# Fitting a nanobody to a CoA-binding domain protein

Covering a largely nonpolar surface poses a problem of shape as well as chemistry: side chains must displace water without crowding one another or stranding a charge. Here that surface belonged to a CoA-binding domain-containing protein from Pseudomonadota, and the binder was a 123-residue nanobody. All structures and effects described were computed, not determined by experiment.

Target sequence: MGKGNAEMVIGLRRDPGFGPVVMVGMGGILIEVQKDVVFHRAPVSESEAARMLDQLKSKQILNGVRGAPPVDRAALCRMIAAVSRFGAASGDWLQELDLNPVLAGPDGAIAVDCLLISDS

Starting nanobody: QVQLVESGGGLVQAGGSLRLSCAASGRTDSDDPMAWFRQAPGKEREFVAAVISEDLTAYADSVKGRFTISRDNAKNTVFLQMNSLKPEDTAVYYCAALPPLDVGSIGVVLFYWGQGTQVTVSS

Folding the sequences together gives this model.
């Protein structure tokens, strides 16, 4: 049971013009209603992943609110970077990879579910 | 340079189980993504399963629920536990790895591949 953390989405899609693109967003209603997502061409380094997190509209949730400790940004950035490398190395067979939800907290980041869509 | 050696393949009857191993050596990191692919005769190589990062695994739909990918605590070996095998699982199984990028992001990332191990499932 993953709770008490920030819910996020990490995704990979293939763009006709840019190729593999990694996405990070806040989960649940925030991603759908507020479009709180950031995109970047894959692959990304951990430092590039950190810059993506800093562009989120609701980024303050990651720093903790009302006394909650900050999420483990390093763990979250490692996950984003790893997904992006996997996507960049994968060919056209990998159409989509979605991690939803990702539970990010002070003790790390855990993908609760992983959907992979392939053409092969 | 990364070297990958698969083992554990063989002949098994439908419904049976096999466990494949892939030992990685060279420039590897315990956090590097590792994966299994397979290629049946006359078909293109297809994705089977991956450990993309610590505790993050992904599976092709055709094997989900039957196969489990795992990484050993030493983290230089990845395993594929294959249960409830079907004749359609017959293929050469290849281990693949994404070692760390040398310096920064260069936009080109390629898997290193093992030599493959044959799995044959008889009906």
């Amino acid at each position: 049971m993953g709770k008490g953390n920030a819910e996020m989405v990490i995704g990979l899609r293939r763009d006709p013009g840019f190729g593999p693109v990694v996405m990070v967003g806040m989960g649940g209603i925030l991603i759908e209603v507020q479009k709180d997502v950031v995109f970047h061409r894959a692959p990304v380094s951990e430092s590039e992943a950190a810059r993506m997190l800093d562009q989120l509209k609701s980024k303050q949730i990651l720093n903790g609110v009302r006394g909650a400790p900050p999420v483990d940004r390093a763990a979250l950035c490692r996950m984003i970077a790893a997904v992006s490398r996997f996507g960049a190395a994968s060919g056209d067979w990998l159409q989509e990879l979605d991690l939803n939800p990702v539970l990010a907290g002070p003790d790390g980041a855990i993908a609760v579910d992983c959907l992979l869509i392939s053409d092969s | 340079q990364v070297q990958l050696v698969e083992s554990g393949g063989g002949l098994v009857q439908a419904g049976g189980s096999l466990r494949l191993s892939c030992a990685a050596s060279g420039r590897t990191d315990s956090d590097d993504p590792m994966a299994w692919f397979r290629q049946a005769p006359g078909k293109e190589r297809e994705f089977v399963a991956a450990v993309i990062s610590e505790d993050l695994t992904a599976y092709a739909d055709s094997v989900k629920g039957r196969f489990t990918i795992s990484r050993d605590n030493a983290k230089n070996t990845v395993f594929l536990q294959m249960n409830s095998l079907k004749p359609e699982d017959t293929a050469v199984y290849y281990c693949a790895a994404l070692p760390p990028l040398d310096v920064g992001s260069i936009g080109v990332v390629l898997f290193y591949w093992g030599q493959g191990t044959q799995v044959t499932v008889s009906s």

Numbering runs sequentially along each chain and follows no antibody scheme. Every mutation was made in the binder, and each variant was built on and compared with the incumbent, the best design up to that point.

## 1. Positions 33 and 111

Tyrosine in place of Pro33, with tryptophan in place of Phe111, was predicted to weaken the association greatly. In CDR1, Pro33 had only grazed the target's Ala82 and Arg85, while Phe111 in CDR3 had rested against its Phe86 and Ala89. The variant could not be placed reliably on the target. Both mutations added bulk near the same helix, so crowding was plausible, but neither could be blamed individually.

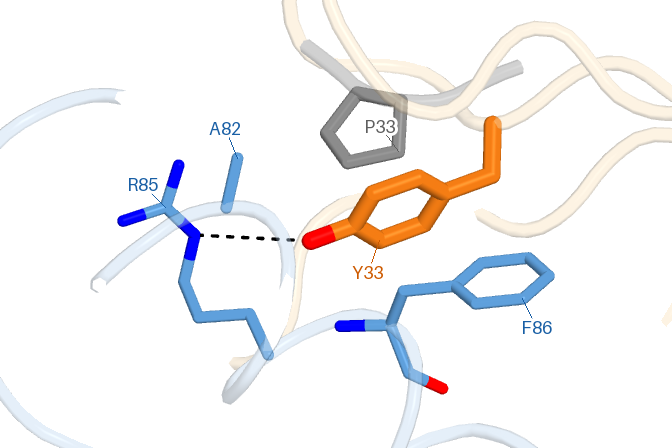
Tyrosine in place of Pro33 near the target's Ala82, Arg85 and Phe86, with the old side chain gray, the new one orange and target residues blue. In every panel, a dashed line is a polar contact in that particular model; the text counts only contacts that most of the models share.

## 2. Positions 50 and 56

Valine in place of Ala50 and tyrosine in place of Leu56, both in CDR2, made a poorer predicted binder. Valine kept alanine's contact with the target's Phe86. Tyrosine retained leucine's partners, Leu99 and Cys114, reached Ala111, Val112 and Asp113, and hydrogen-bonded to Asp113 and the neighbouring backbone.

The binder's Pro100 also gained the target's Arg85, but its Ile52 lost Val83 and Phe86. The new contacts may not have repaid that loss of nonpolar burial, since an interface hydrogen bond often merely replaces one with water.

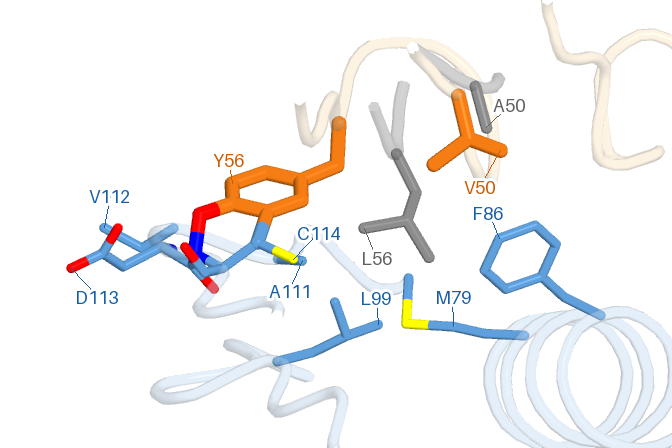
Valine in place of Ala50 and tyrosine in place of Leu56, with the target's Phe86, Leu99, Asp113 and Cys114.

## 3. Positions 105 and 109

With glycine in place of Ser105 and proline in place of Val109, the target was expected to be bound about as well as by the incumbent. In CDR3, position 105 made no lasting contact either way, and proline covered the same target residues as valine: Pro43, Ala88 and Ala89. The binder's Leu98 lost the target's Phe86 without evident cost. Neither mutation was retained.

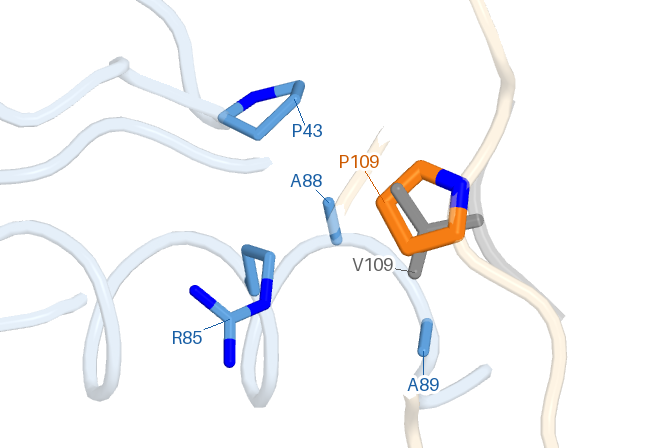
Proline in place of Val109, beside the target's Pro43, Arg85, Ala88 and Ala89.

## 4. Positions 56 and 57

With isoleucine in place of Leu56 and leucine in place of Thr57, predicted binding stayed level. Isoleucine preserved the contacts with the target's Leu99 and Cys114 and added Met79, while position 57 still only brushed Cys114. The binder's Leu98 again lost Phe86. This nonpolar patch apparently accepted either leucine isomer, and the starting design remained the incumbent.

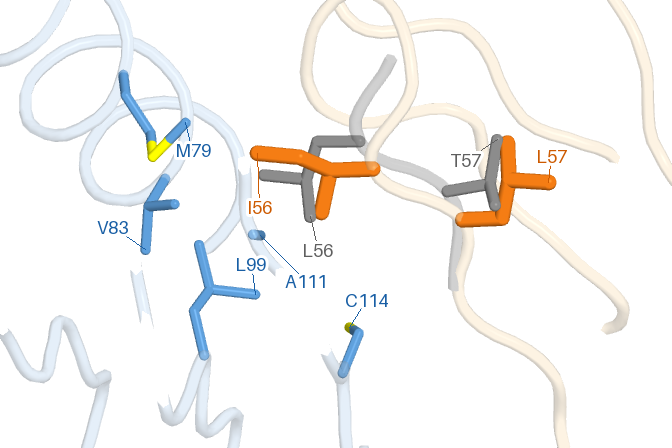
Isoleucine in place of Leu56 and leucine in place of Thr57, near the target's Met79, Leu99 and Cys114.

## 5. Positions 107 and 109

Valine in place of Gly107, with tryptophan in place of Val109, was a predicted setback. Position 107 lost its faint contact with the target's Pro43. Tryptophan kept Pro43 but exchanged Ala88 and Ala89 for Arg85, and the binder's Phe47 and Leu98 both lost Phe86. The indole may have been too large to settle against the alanines, although replacing a flexible glycine could also have strained CDR3.

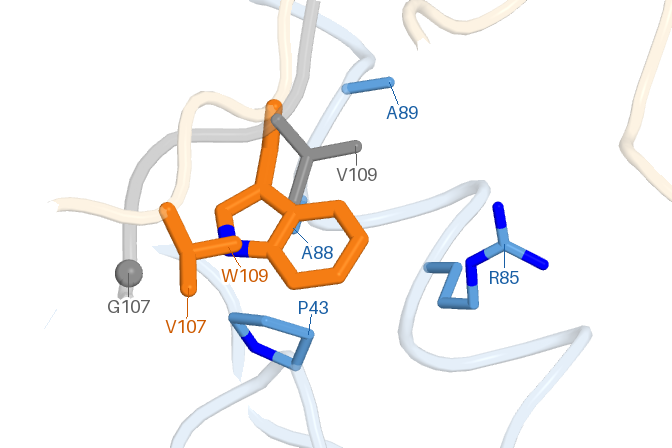
Valine in place of Gly107 and tryptophan in place of Val109, with the target's Pro43, Arg85, Ala88 and Ala89.

## 6. Position 105

Tyrosine in place of Ser105 did not appreciably alter the modelled association. Neither side chain engaged the target consistently, and the binder's Leu98 once more slipped off the target's Phe86. An aromatic ring offers little when it has no surface to cover, and the incumbent stood.

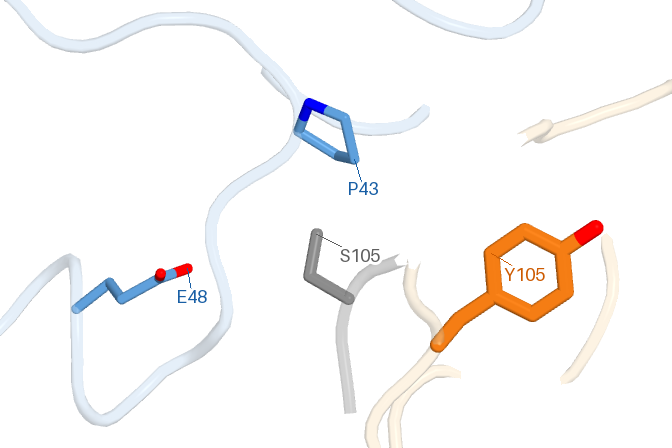
Tyrosine in place of Ser105, with the target's Pro43 and Glu48.

## 7. Position 56

Arginine in place of Leu56 made the nanobody a far poorer binder in the prediction. Leucine had lain against the target's Leu99 and Cys114, whereas arginine yielded no dependable binding arrangement. Burying a guanidinium group among nonpolar side chains strips away its water, a likely reason why this patch tolerated the isoleucine variant but not this one.

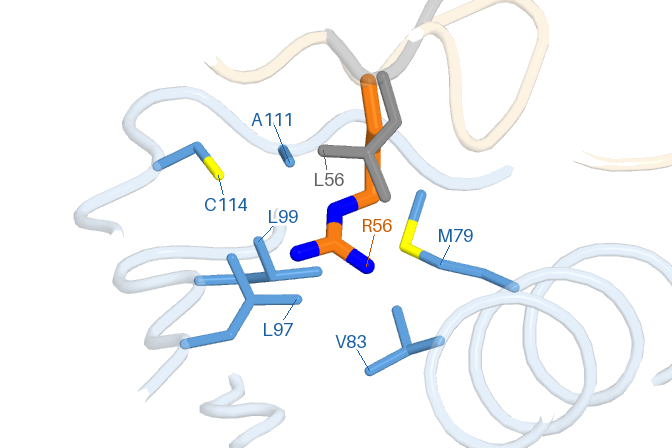
Arginine in place of Leu56, superimposed on the earlier design's pose, near the target's Met79, Val83, Leu99 and Cys114.

## 8. Positions 53 and 99

With tyrosine in place of Ser53 and alanine in place of Pro99, the target was predicted to be bound better than by the incumbent. In CDR2, serine had scarcely reached the target's Met79 and Ala82; tyrosine lay against both, and against Arg78. Position 99 in CDR3 had no persistent contact before or after. The target's Phe86 gained the binder's Pro33 while losing its Phe47 and Leu98.

An aromatic ring suits methionine, alanine and the aliphatic stem of arginine, so tyrosine was the more obvious explanation, but a change in CDR3 shape could also have contributed. Both mutations were carried forward.

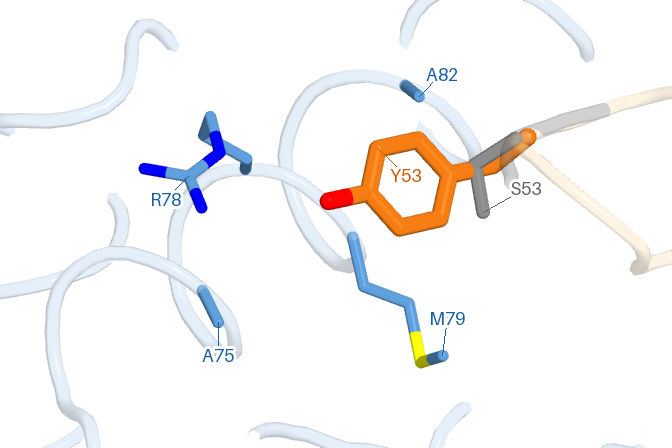
Tyrosine in place of Ser53, beside the target's Ala75, Arg78, Met79 and Ala82.

## 9. Position 98

With phenylalanine in place of Leu98, binding was expected to fall sharply relative to the new incumbent. Leucine in CDR3 had touched the target's Arg85 and Ala89. Phenylalanine kept only Ala89, and the binder's Val109 lost the target's Pro43. The rigid ring probably fitted poorly and displaced another part of the loop, even though it was just as nonpolar.

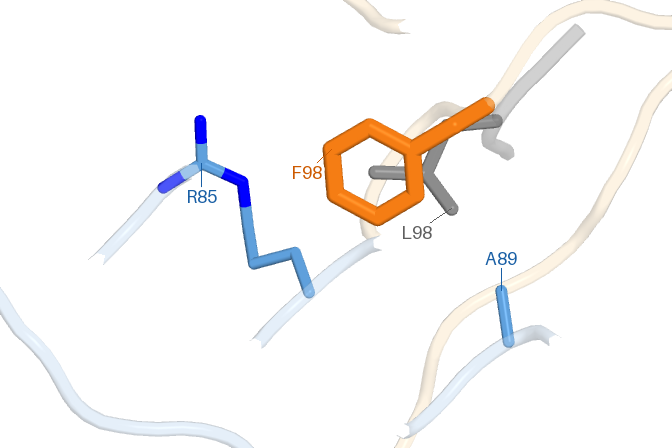
Phenylalanine in place of Leu98, with the target's Arg85 and Ala89.

## 10. Position 53

Tryptophan in place of Tyr53 amounted to a computed setback. It met the same target residues, Arg78, Met79 and Ala82. Elsewhere, the binder's Asp29 gained a salt bridge to the target's Arg85, and its Leu56 reached Ala111. These contacts did not explain the decline; the larger ring may simply have matched the helix less well.

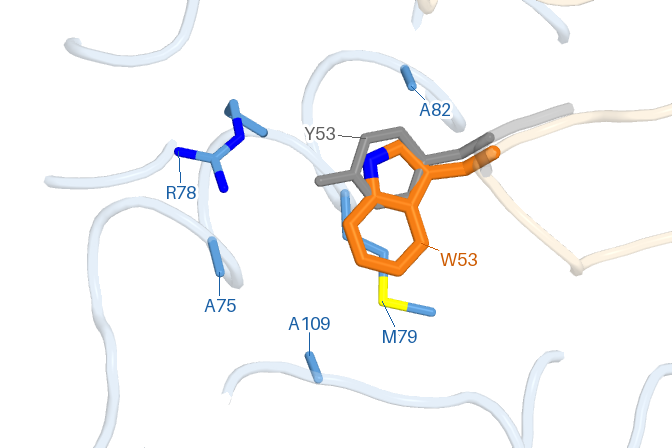
Tryptophan in place of Tyr53, near the target's Ala75, Arg78, Met79 and Ala82.

## 11. Positions 52 and 53

Tyrosine in place of Ile52, with phenylalanine in place of Tyr53, greatly weakened the predicted association. Ile52 had nestled among the target's Val83, Phe86 and Leu97, with Tyr53 on the adjacent helical surface. No trustworthy complex emerged for the variant. Forcing a phenol into isoleucine's nonpolar niche seemed the likelier cause, but the loss of the hydroxyl at position 53 was not tested separately.

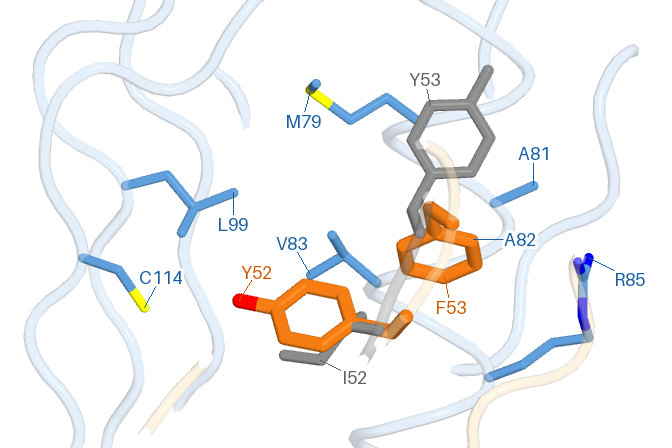
Tyrosine in place of Ile52 and phenylalanine in place of Tyr53, overlaid on the earlier design's pose, with the target's Met79, Ala82 and Val83.

## 12. Position 109

Proline in place of Val109, this time alone, made a better predicted binder and became part of the incumbent. Proline kept the target's Pro43 and Ala88 but gave up Ala89, so extra contact was not the explanation. Its ring may have steadied CDR3 in a suitable shape. In variant 3 the same mutation had brought no net gain, perhaps because Gly105 offset it or because Tyr53 and Ala99 were not yet present.

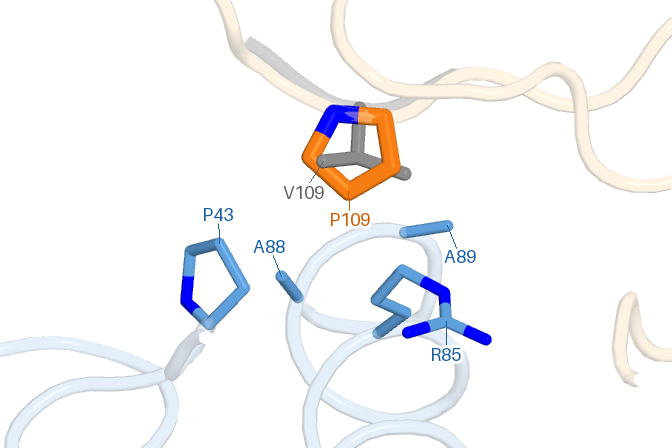
Proline in place of Val109, with the target's Pro43, Arg85, Ala88 and Ala89.

## 13. Position 110

With valine in place of Leu110, the target was expected to be bound about as well as before. Leucine in CDR3 had made no regular contact, while valine just skimmed the target's Ala89, which the binder's Leu98 now also touched. Such marginal changes apparently counted for little, and Leu110 was kept.

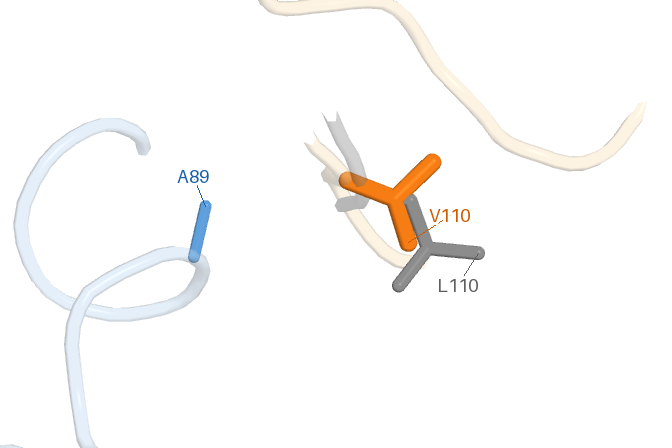
Valine in place of Leu110, beside the target's Ala89.

## 14. Position 59

With proline in place of Tyr59, predicted binding dropped steeply. This CDR2 tyrosine had made only glancing contact with the target's Leu116, and proline made nothing lasting. So small a loss hardly accounted for the result. Proline lacks a backbone hydrogen-bond donor and may have distorted the strand carrying the binder's Ala58, which lay against Leu116.

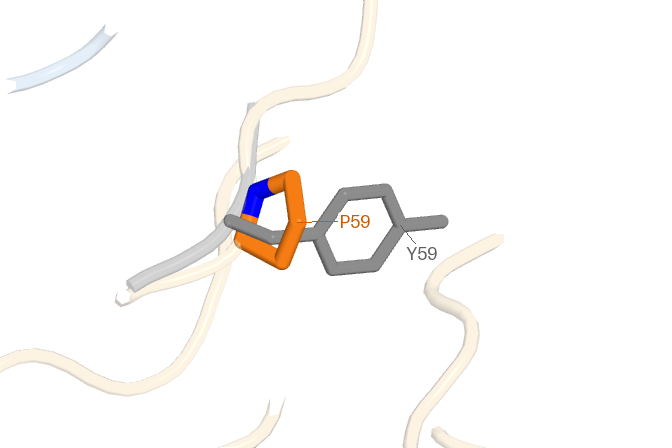
Proline in place of Tyr59, with no target residue near enough to be drawn.

## 15. Positions 31 and 33

Leucine in place of Asp31, with leucine in place of Pro33, was a setback in the model. In CDR1, position 31 stayed clear of the target, and position 33 touched its Phe86 either way. The binder's Ala50 lost Phe86, while its Leu98 gained Ala89. Leu33 may have disturbed the fit around Phe86, or removing a charge and a proline may have altered the loop; the variant could not distinguish these causes.

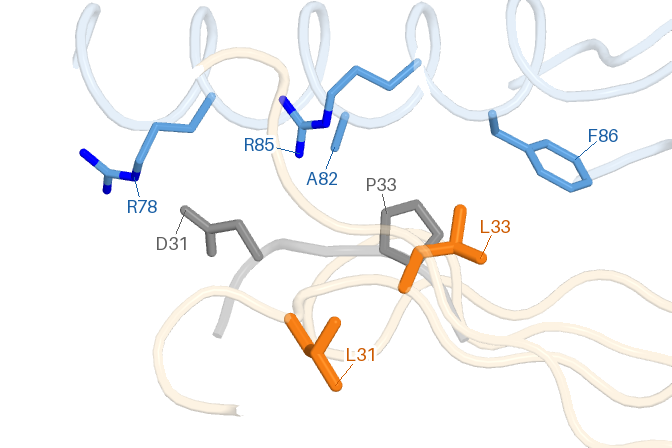
Leucines in place of Asp31 and Pro33, with the target's Arg78, Ala82, Arg85 and Phe86.

## What the target wanted from a binder

The best design was variant 12, carrying tyrosine in place of Ser53, alanine in place of Pro99 and proline in place of Val109. It was predicted to bind far better than the starting nanobody, with a confidently modelled interface.

Final nanobody: QVQLVESGGGLVQAGGSLRLSCAASGRTDSDDPMAWFRQAPGKEREFVAAVIYEDLTAYADSVKGRFTISRDNAKNTVFLQMNSLKPEDTAVYYCAALAPLDVGSIGVPLFYWGQGTQVTVSS

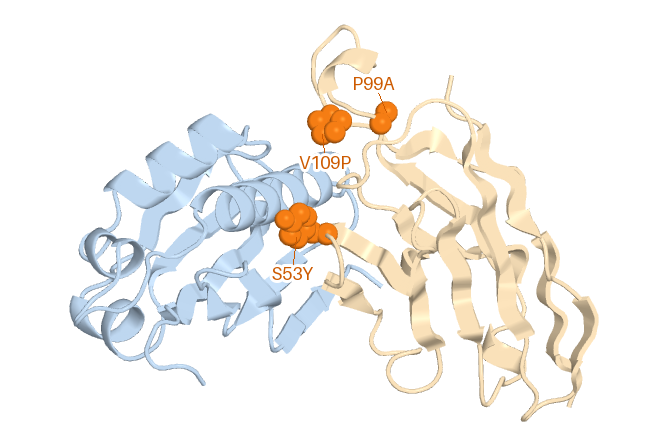
The whole final complex, with the target pale blue, the binder pale orange and the side chains that differ from the start as orange spheres.

The predictions favored a closely fitted, mostly nonpolar interface. The binder's Pro33, Ala50, Ile52 and Phe111 surrounded the target's Phe86, with Ile52 also meeting Val83 and Leu97. Framework residues Phe37 and Phe47 covered the target's Trp93, and Phe47 joined Ala58 against its Leu116. The binder's Asp32 formed a salt bridge with the target's Arg85.

The favored side chains were tyrosine at 53 for the target's Arg78, Met79 and Ala82; a branched aliphatic residue at 56 for its Leu99 and Cys114; leucine at 98 for its Arg85; and compact proline at 109 for its Pro43 and Ala88. Changes tried at 57, 105 and 110 made little apparent difference.

The predictions argued against arginine at 56, phenylalanine at 98, tryptophan at 53 and proline at 59. Paired mutations also cautioned, less conclusively, against added bulk at 33, 50, 52, 56, 107, 109 and 111. Overall, they favored side chains sized to the available surface over larger ones or additional contacts alone.